The target was thialysine N-epsilon-acetyltransferase-like isoform X1, from Sycon ciliatum.

Target sequence: MSVKDLKETMAEPVRLREATAEDMPAVSGLLKAFLPFVEEPGLHEMVTTEDLIRDGFGDRRYFTILLLELVKDGEAALAIGYTMYFYKYSYGGRSLYMEAIFVLPEHHRKGYGKVIMRHLAKLALENHCRSLTWQGVLDRPSANFYRSLGAKDRSDVSDFQLDVEGMMGLIEGAT

Starting minibinder sequence: MRFKGKKLTPEQREEAKERLKKYLGEDVSDEDLDDLIDFAANFVGDFDLSPAQFVSVVYAFYKNPEAIEKLSKQ

Backbone model:
Amino acid sequence: MSVKDLKETMAEPVRLREATAEDMPAVSGLLKAFLPFVEEPGLHEMVTTEDLIRDGFGDRRYFTILLLELVKDGEAALAIGYTMYFYKYSYGGRSLYMEAIFVLPEHHRKGYGKVIMRHLAKLALENHCRSLTWQGVLDRPSANFYRSLGAKDRSDVSDFQLDVEGMMGLIEGAT
Amino acid sequence: MRFKGKKLTPEQREEAKERLKKYLGEDVSDEDLDDLIDFAANFVGDFDLSPAQFVSVVYAFYKNPEAIEKLSKQ
Repeated sequence: MSVKDLKETMAEPVRLREATAEDMPAVSGLLKAFLPFVEEPGLHEMVTTEDLIRDGFGDRRYFTILLLELVKDGEAALAIGYTMYFYKYSYGGRSLYMEAIFVLPEHHRKGYGKVIMRHLAKLALENHCRSLTWQGVLDRPSANFYRSLGAKDRSDVSDFQLDVEGMMGLIEGAT
Repeated sequence: MRFKGKKLTPEQREEAKERLKKYLGEDVSDEDLDDLIDFAANFVGDFDLSPAQFVSVVYAFYKNPEAIEKLSKQ
């Protein structure tokens, strides 16, 4: 191991912890501080802390969040990122779907993205999933990171969407 | 031990600063840190947080003044 390799491997200790409802203000902060959505009108269309508590910890759970925490002095002291996931089912069986992965930019290039992805892969295998799946923007630097992990982009498959107005229009047009 | 953002006691504010100084750069003035804490306190409102949870909110905004400005004008 070279001196350069030693310097590159001296990142701060981190852990992943399942978030509780009490963590949702911090998750909301991470979501809002660094998303490109800070433009109108997307800003007030974003989930609120109350939405996250309702939908993550209410009668039906729509997602699970793991917090990436920087551990200092033996304590989990600081949330510096998160991942959000749920399980989905298709003709290929159960998969773990990663809806989001985020690490604060000042903590990039420390291997933390890989820490998260390894944990999700382990979790997926422990839960008998046949895949770990997600969507990414192919022309962003994150796509290179995903490919470096051995992930393959799938062929030209697009998601279709009807927003609320579109859904209402469709319903109202029925006879 | 629990933090309610809008009602931070002086003791809670100092605890938050002590925790944050472990992670922040040396060039953050005490005034800048107070401003960040004030923003985070308003952002979390009445939610009841541990010290670590509150500090995480402050830290999420630490290097993003654009987000602070936009959210403050809302």

Every structure here, and every verdict on whether a change helped, hurt or preserved binding, was computed rather than measured.

In the first round, with the binder substitutions D27S, F43A and S50T, the predicted hold on the target was essentially unchanged. F43, in the binder's second helix, had rested against target residues S28, G29 and K32. Alanine gave up that packing but made a backbone hydrogen bond to K32, which suggests the large ring was dispensable. Loop positions 27 and 50 made no lasting contact before or after. The starting design remained the current lead.

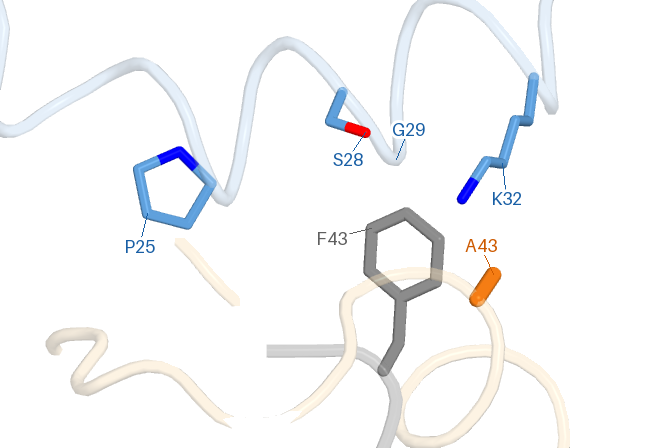
F43A beside target residues P25, S28, G29 and K32, with the old side chain in gray, the new one in orange and the target in blue. Dashes in these pictures mark polar contacts in a single prediction; only those that persist from model to model count as bonds in the text.

Benchmarked against the current lead, the R2K, G25P and A52S variant ranked about equally for predicted binding and was set aside. Lysine at loop position 2 kept the positive charge but lost arginine's salt bridge to target E22. In the third helix, serine sat more snugly against target A76 and A77 than alanine had, while the new proline stayed off the interface. Small gains and losses may have cancelled.

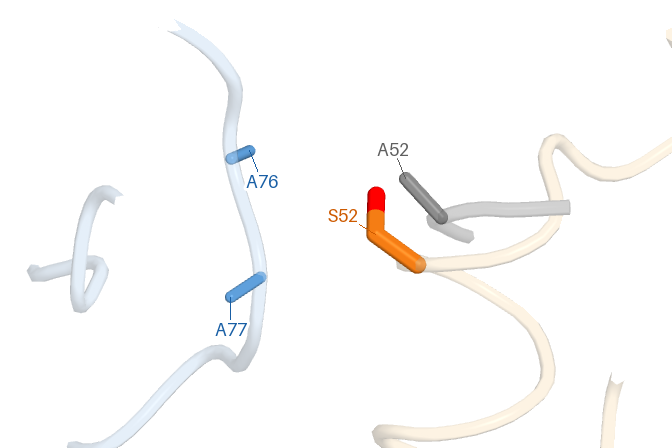
A52S beside target residues A76 and A77.

With F47Q, Q53H and F61T in round three, predicted binding weakened sharply. The binder's F47 had covered target P25, T49, E50 and I53, its Q53 had hydrogen-bonded to target D23, and its F61 had lain against target G29 and A33. The variant could not be placed reliably on the target, so its contacts are unknown. Removing both aromatic rings may have cost too much packing, but no single substitution could be blamed.

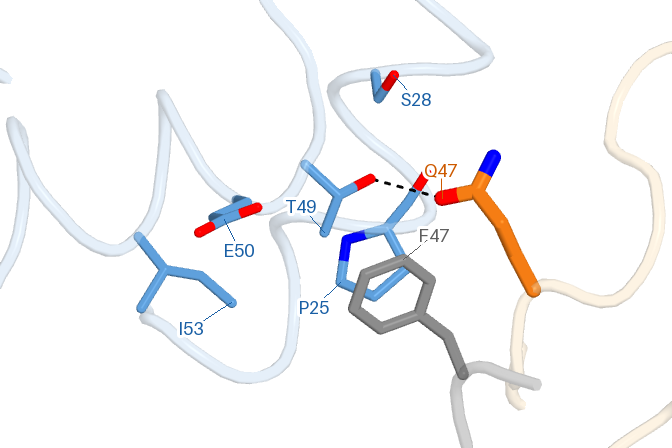
F47Q with target residues P25, S28, T49, E50 and I53.

Round four tried F43A, F47D and E66K, and the modelled hold was firmer than the current lead's. Aspartate at loop position 47 lost the ring's reach to target E50 and I53, but stayed against P25 and T49 and added a hydrogen bond to T49. A short carboxylate is a natural partner for threonine. The binder's A43 again bonded through its backbone to target K32, and K66, in the fourth helix, had no steady partner. Since F43A had already appeared in a neutral round, F47D is a tempting explanation, though it was never tested alone. All three substitutions were carried forward.

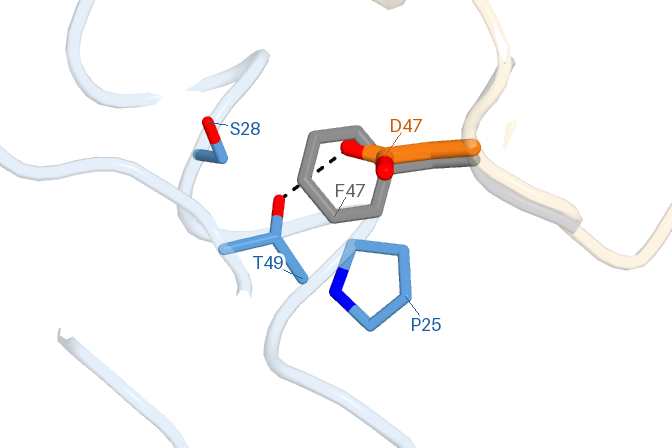
F47D with target residues P25, S28 and T49, the old binder laid onto the new pose.

The computed verdict on round five's D30E, D48E and A52S was neutral for binding, so the current lead stayed. These were modest changes at the margins. Binder position 30 was off the interface, while 48 only brushed target P25 and 52 only brushed target A76, whichever side chain was present.

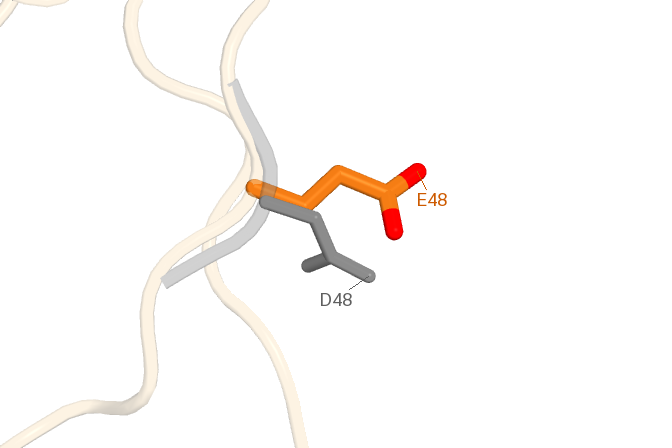
D48E, with no target residue close enough to be drawn.

With D48E, K63G and L71W in place, the binder was predicted to outbind the current lead. In the fourth helix, L71 had touched target L43. The larger tryptophan lay against target K32, L35 and M46 and hydrogen-bonded to the K32 backbone, as suits a broad nonpolar ring with an NH group. At the end of the third helix, glycine gave up lysine's packing against target L104 and E106, and the binder's Y59 gained a hydrogen bond to E106. E48 still only grazed target P25, so the other two substitutions seem the likelier contributors. All three were kept.

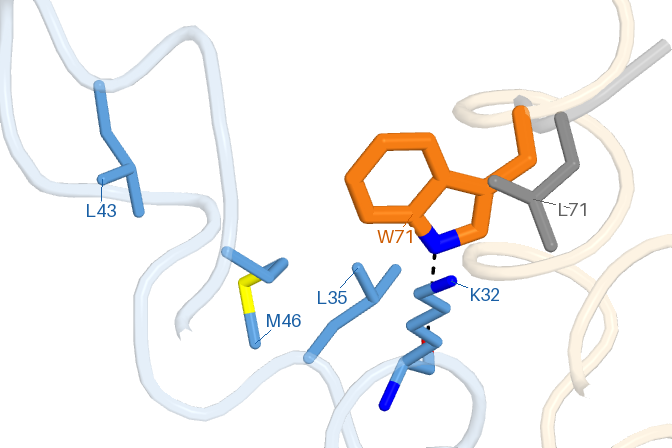
L71W among target residues K32, L35, L43 and M46.

With D32R, D35L and N42K in round seven, the predicted hold on the target tightened. None of these second-helix positions made steady contact before or after, so their own contacts do not explain the gain. Elsewhere, the binder's G63 formed a backbone-to-backbone hydrogen bond with target E106, A43 settled against target K32 and S56 against target L78, while the newly gained bonds from Y59 and W71 disappeared. The added positive charge or a small shift in seating may have helped. This variant became the current lead.

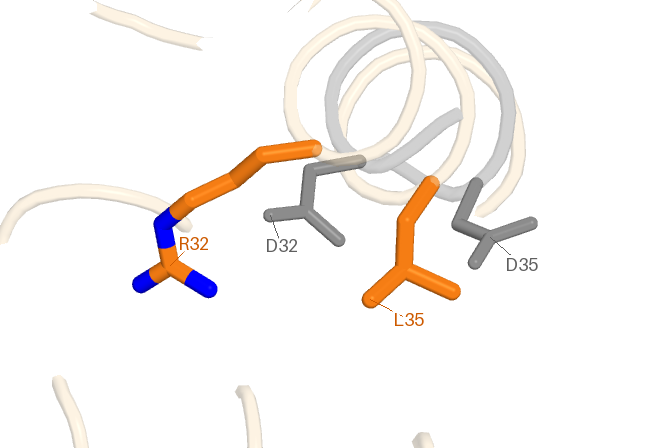
D32R and D35L, with no target residue close enough to be drawn.

Benchmarked against that new lead, the Y23N, A43K and Y62K variant ranked far lower for predicted binding. Y23, in the binder's first helix, had lain against target E75 and L78 and hydrogen-bonded to the A76 backbone. The shorter asparagine kept only L78. Lysine at 43 lost the backbone bond to target K32, perhaps through repulsion between like charges. The binder's K62 did gain a salt bridge to target E106, but G63 lost its bond to that same residue. A new salt bridge was evidently no guarantee of a better interface.

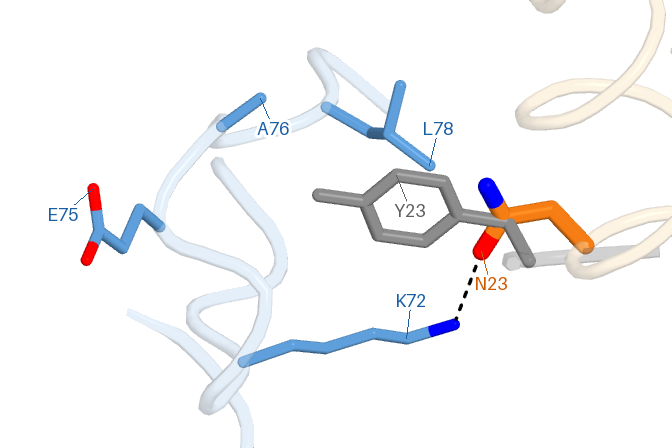
Y23N near target residues K72, E75, A76 and L78.

With A52S, S56N and K70L in round nine, predicted binding held steady and the current lead stayed. Asparagine at 56, in the third helix, preserved serine's hydrogen bond to the target's A79 backbone and added one to A77. Leucine at 70 lay against target P36 and F37 just as lysine had, which suggests that the lysine's hydrocarbon stem mattered more than its charge. Position 52 stayed marginal, and the loss of a salt bridge between binder K22 and target E75 may have offset any gain.

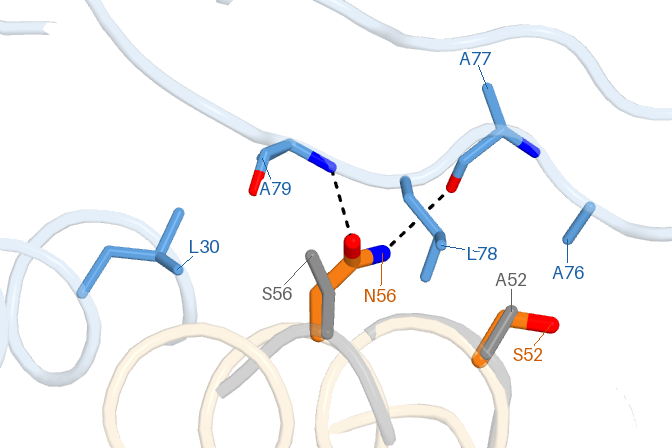
S56N and A52S with target residues L30, A76, A77, L78 and A79.

Round ten brought L49V, G63F and A67V, and the modelled hold was looser than the current lead's. Valine at loop position 49 kept leucine's contacts with target P25 and A26. Phenylalanine at 63, however, traded glycine's backbone bond to target E106 for simple packing, and valine at 67 lost alanine's fit against target A33 and P36. Both of those sites may lie too close to the target to welcome extra bulk.

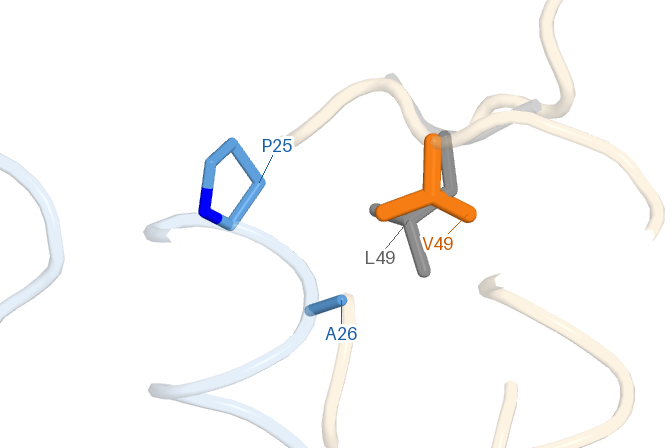
L49V beside target residues P25 and A26.

For E15K, L35D and K70F in round eleven, the computed verdict was destabilizing for binding. Phenylalanine at 70 failed to keep the contacts with target P36 and F37, and the binder's A67 also slipped off P36. Since leucine had fitted there, shape seemed to count for more than hydrophobicity alone. Positions 15 and 35 stayed off the interface, though L35D undid part of round seven and may have contributed indirectly.

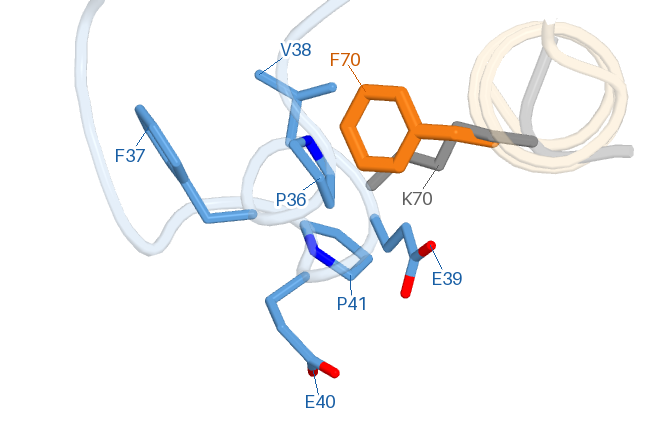
K70F with the target stretch from P36 to P41.

With L49Q, N64K and K70M in place, the binder was predicted to fall far short of the current lead. N64, in the loop before the fourth helix, had hydrogen-bonded to the backbone of target A33 and F34. Lysine abandoned those bonds for contact with target F37 and a salt bridge to E106, probably a poor trade for a well-placed amide. Methionine at 70 moved from target P36 and F37 to L43, while glutamine at 49 stayed against target P25 and A26.

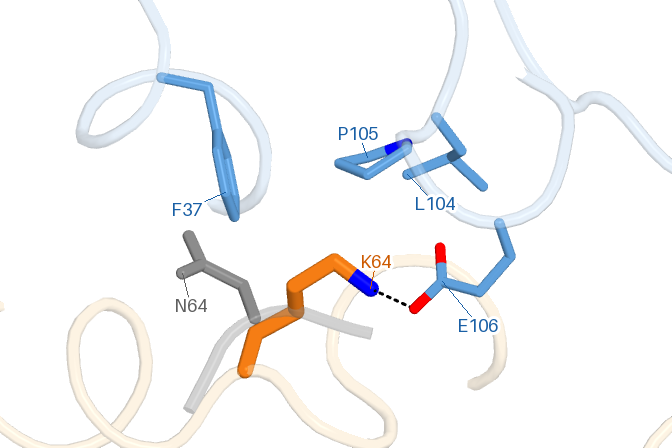
N64K with target residues F37, L104, P105 and E106, the old binder laid onto the new pose.

With S56M, A60Y and K66F in round thirteen, the predicted hold loosened greatly. In the current lead, S56 had bonded to the target's A79 backbone, A60 had nestled against target F34, and K66 had only skimmed target P36. No trustworthy pose emerged for the variant. A plausible reading is that methionine and tyrosine were too large for the closely fitted face of the third helix, and methionine also lacks serine's hydroxyl.

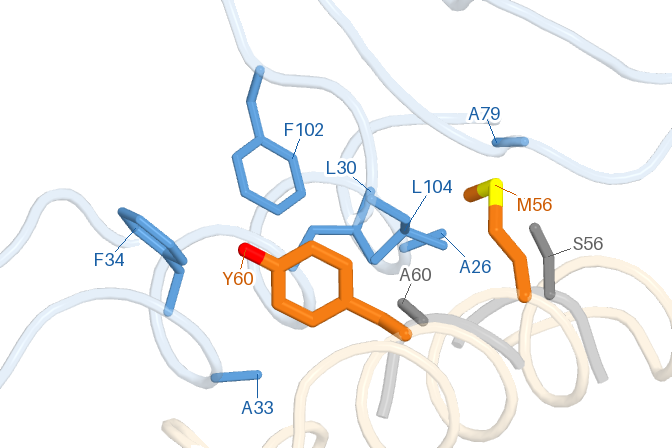
A60Y and S56M with target residues A26, L30, A33, F34, A79, F102 and L104.

Set against the current lead, round fourteen's K21R, L24V and F39V variant ranked lower for predicted binding. None of these positions in the first two helices had a steady target partner, so direct contacts offer no explanation. The smaller valines may have disturbed the binder's own packing. That would fit the distant losses, which included the bond from binder G63 to target E106 and the contact of binder S56 with target L78.

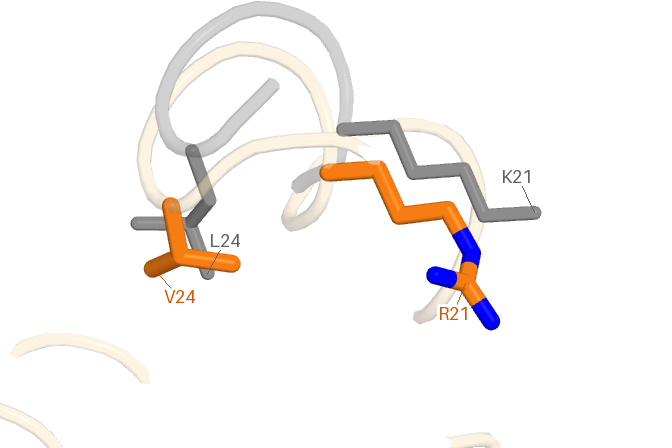
K21R and L24V, with no target residue close enough to be drawn.

With D47F, G63Y and W71L in round fifteen, predicted binding dropped steeply. Restoring phenylalanine at 47 regained target E50 but sacrificed the hydrogen bond to T49. Tyrosine at 63, like phenylalanine before it, leaned on target E106 without making the backbone bond. The binder's W71 had by now only a glancing contact with target K32, and leucine had no steady one. The round altered three positions from earlier gains at once, so their shares of the loss could not be separated.

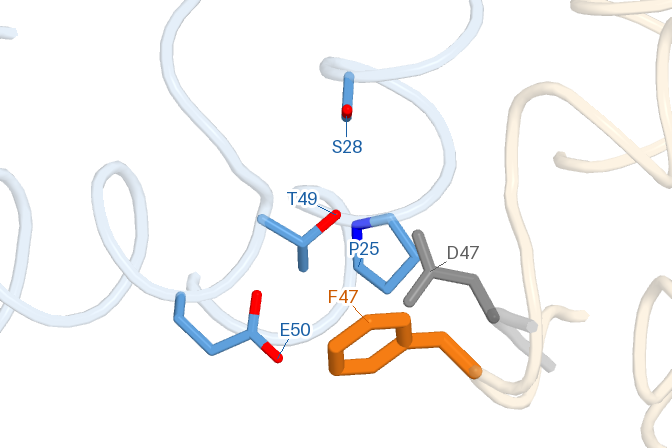
D47F with target residues P25, S28, T49 and E50.

Round sixteen combined K22E, D47E and K70R, and the modelled hold was far looser than the current lead's. Reversing the charge at 22 broke the first helix's salt bridge to target E75, leaving a backbone hydrogen bond to target K72. Arginine at 70 bonded to the target's F37 backbone but let go of P36. Glutamate at 47 reproduced aspartate's contacts, making it the least obvious suspect.

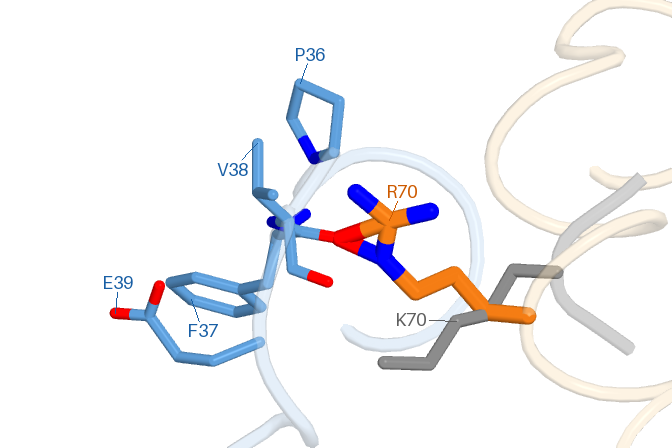
K70R near target residues P36, F37, V38 and E39.

The computed verdict on A43V, K66E and K70I in round seventeen was strongly destabilizing. Valine at 43 still touched target K32 but lost the backbone hydrogen bond. Isoleucine at 70 left target P36 and F37 and scarcely reached L43. Both side chains branch close to the backbone, which helices tend to tolerate less well, and that may explain why isoleucine behaved unlike leucine. Position 66 remained at the fringe of target P36 despite its reversed charge.

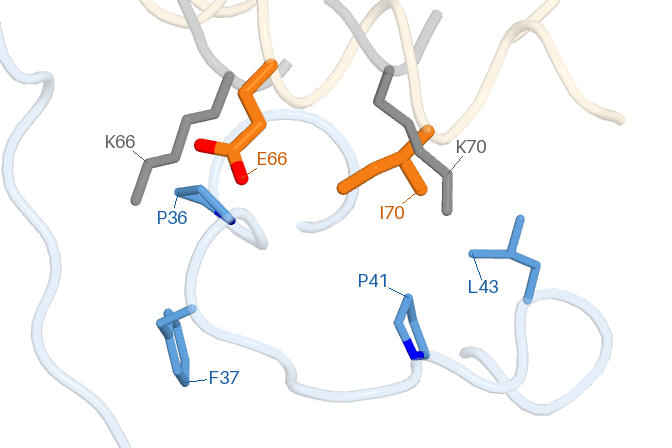
K70I and K66E with target residues P36, F37, P41 and L43.

With A43V, G63A and W71Y in place, the binder was predicted to underperform the current lead by a wide margin. Valine at 43 again lost the backbone bond to target K32, although it touched G29 as well, and tyrosine at 71 rested on K32. Alanine at 63 met target L104 and E106 but lacked glycine's backbone bond. Even a methyl group may be too much there, though that bond had also vanished in variants that kept the glycine.

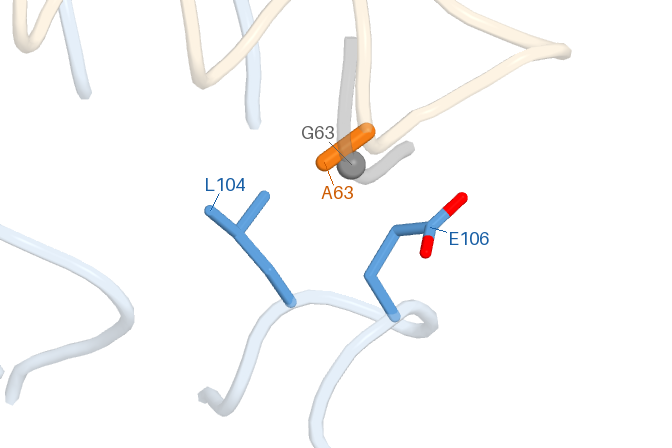
G63A beside target residues L104 and E106.

The best design overall was the one from round seven, with predicted binding far better than the start and a confidently modelled interface. It carried D32R, D35L, N42K, F43A, F47D, D48E, K63G, E66K and L71W.

Final sequence: MRFKGKKLTPEQREEAKERLKKYLGEDVSDERLDLLIDFAAKAVGDDELSPAQFVSVVYAFYGNPKAIEKWSKQ

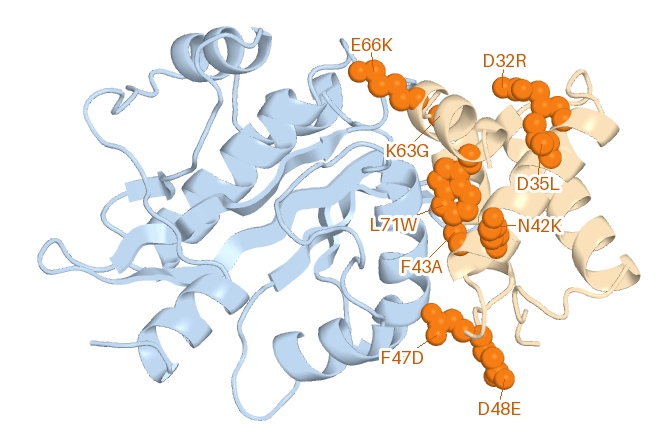
The whole final complex, with the target in pale blue, the binder in pale orange and the side chains that differ from the start as orange spheres.

For this target, the predictions favored a binder whose third helix fitted closely. That meant a compact hydrogen-bonding residue at 56, serine or asparagine, for the target's A79 backbone, and a small alanine at 60 against target F34. Around them, binder V57 and F61 covered target G29, L30 and A33, while Y59 lay against target L78, I80 and L104 and bonded to H107. Glycine at 63 and asparagine at 64 secured the end of that helix through bonds to the target's backbone.

Toward the edges, the predictions favored lysine at 22 opposite target E75, tyrosine at 23 reaching the target's A76 backbone, alanine at 43 beside target K32, and aspartate at 47 bonding to target T49. Binder L49 and Q53 covered the area around target A26, and P65 met target P105. The target's P36 and F37 loop was best served by alanine at 67 and lysine or leucine at 70. Tryptophan at 71 and a less acidic second helix accompanied gains, though the final contacts did not show why.

The predictions disfavored variants with added bulk at 60, 63 or 67, methionine at 56, lysine at 64, valine or lysine at 43, an acid at 22, or a side chain at 70 that strayed from target P36. Shrinking binder residues 24 and 39 also accompanied a loss, despite their lack of steady target contact. Because substitutions always came in groups, each of these preferences is an inference, but the recurring pattern was that a close fit with intact backbone hydrogen bonds fared better than simply adding larger side chains.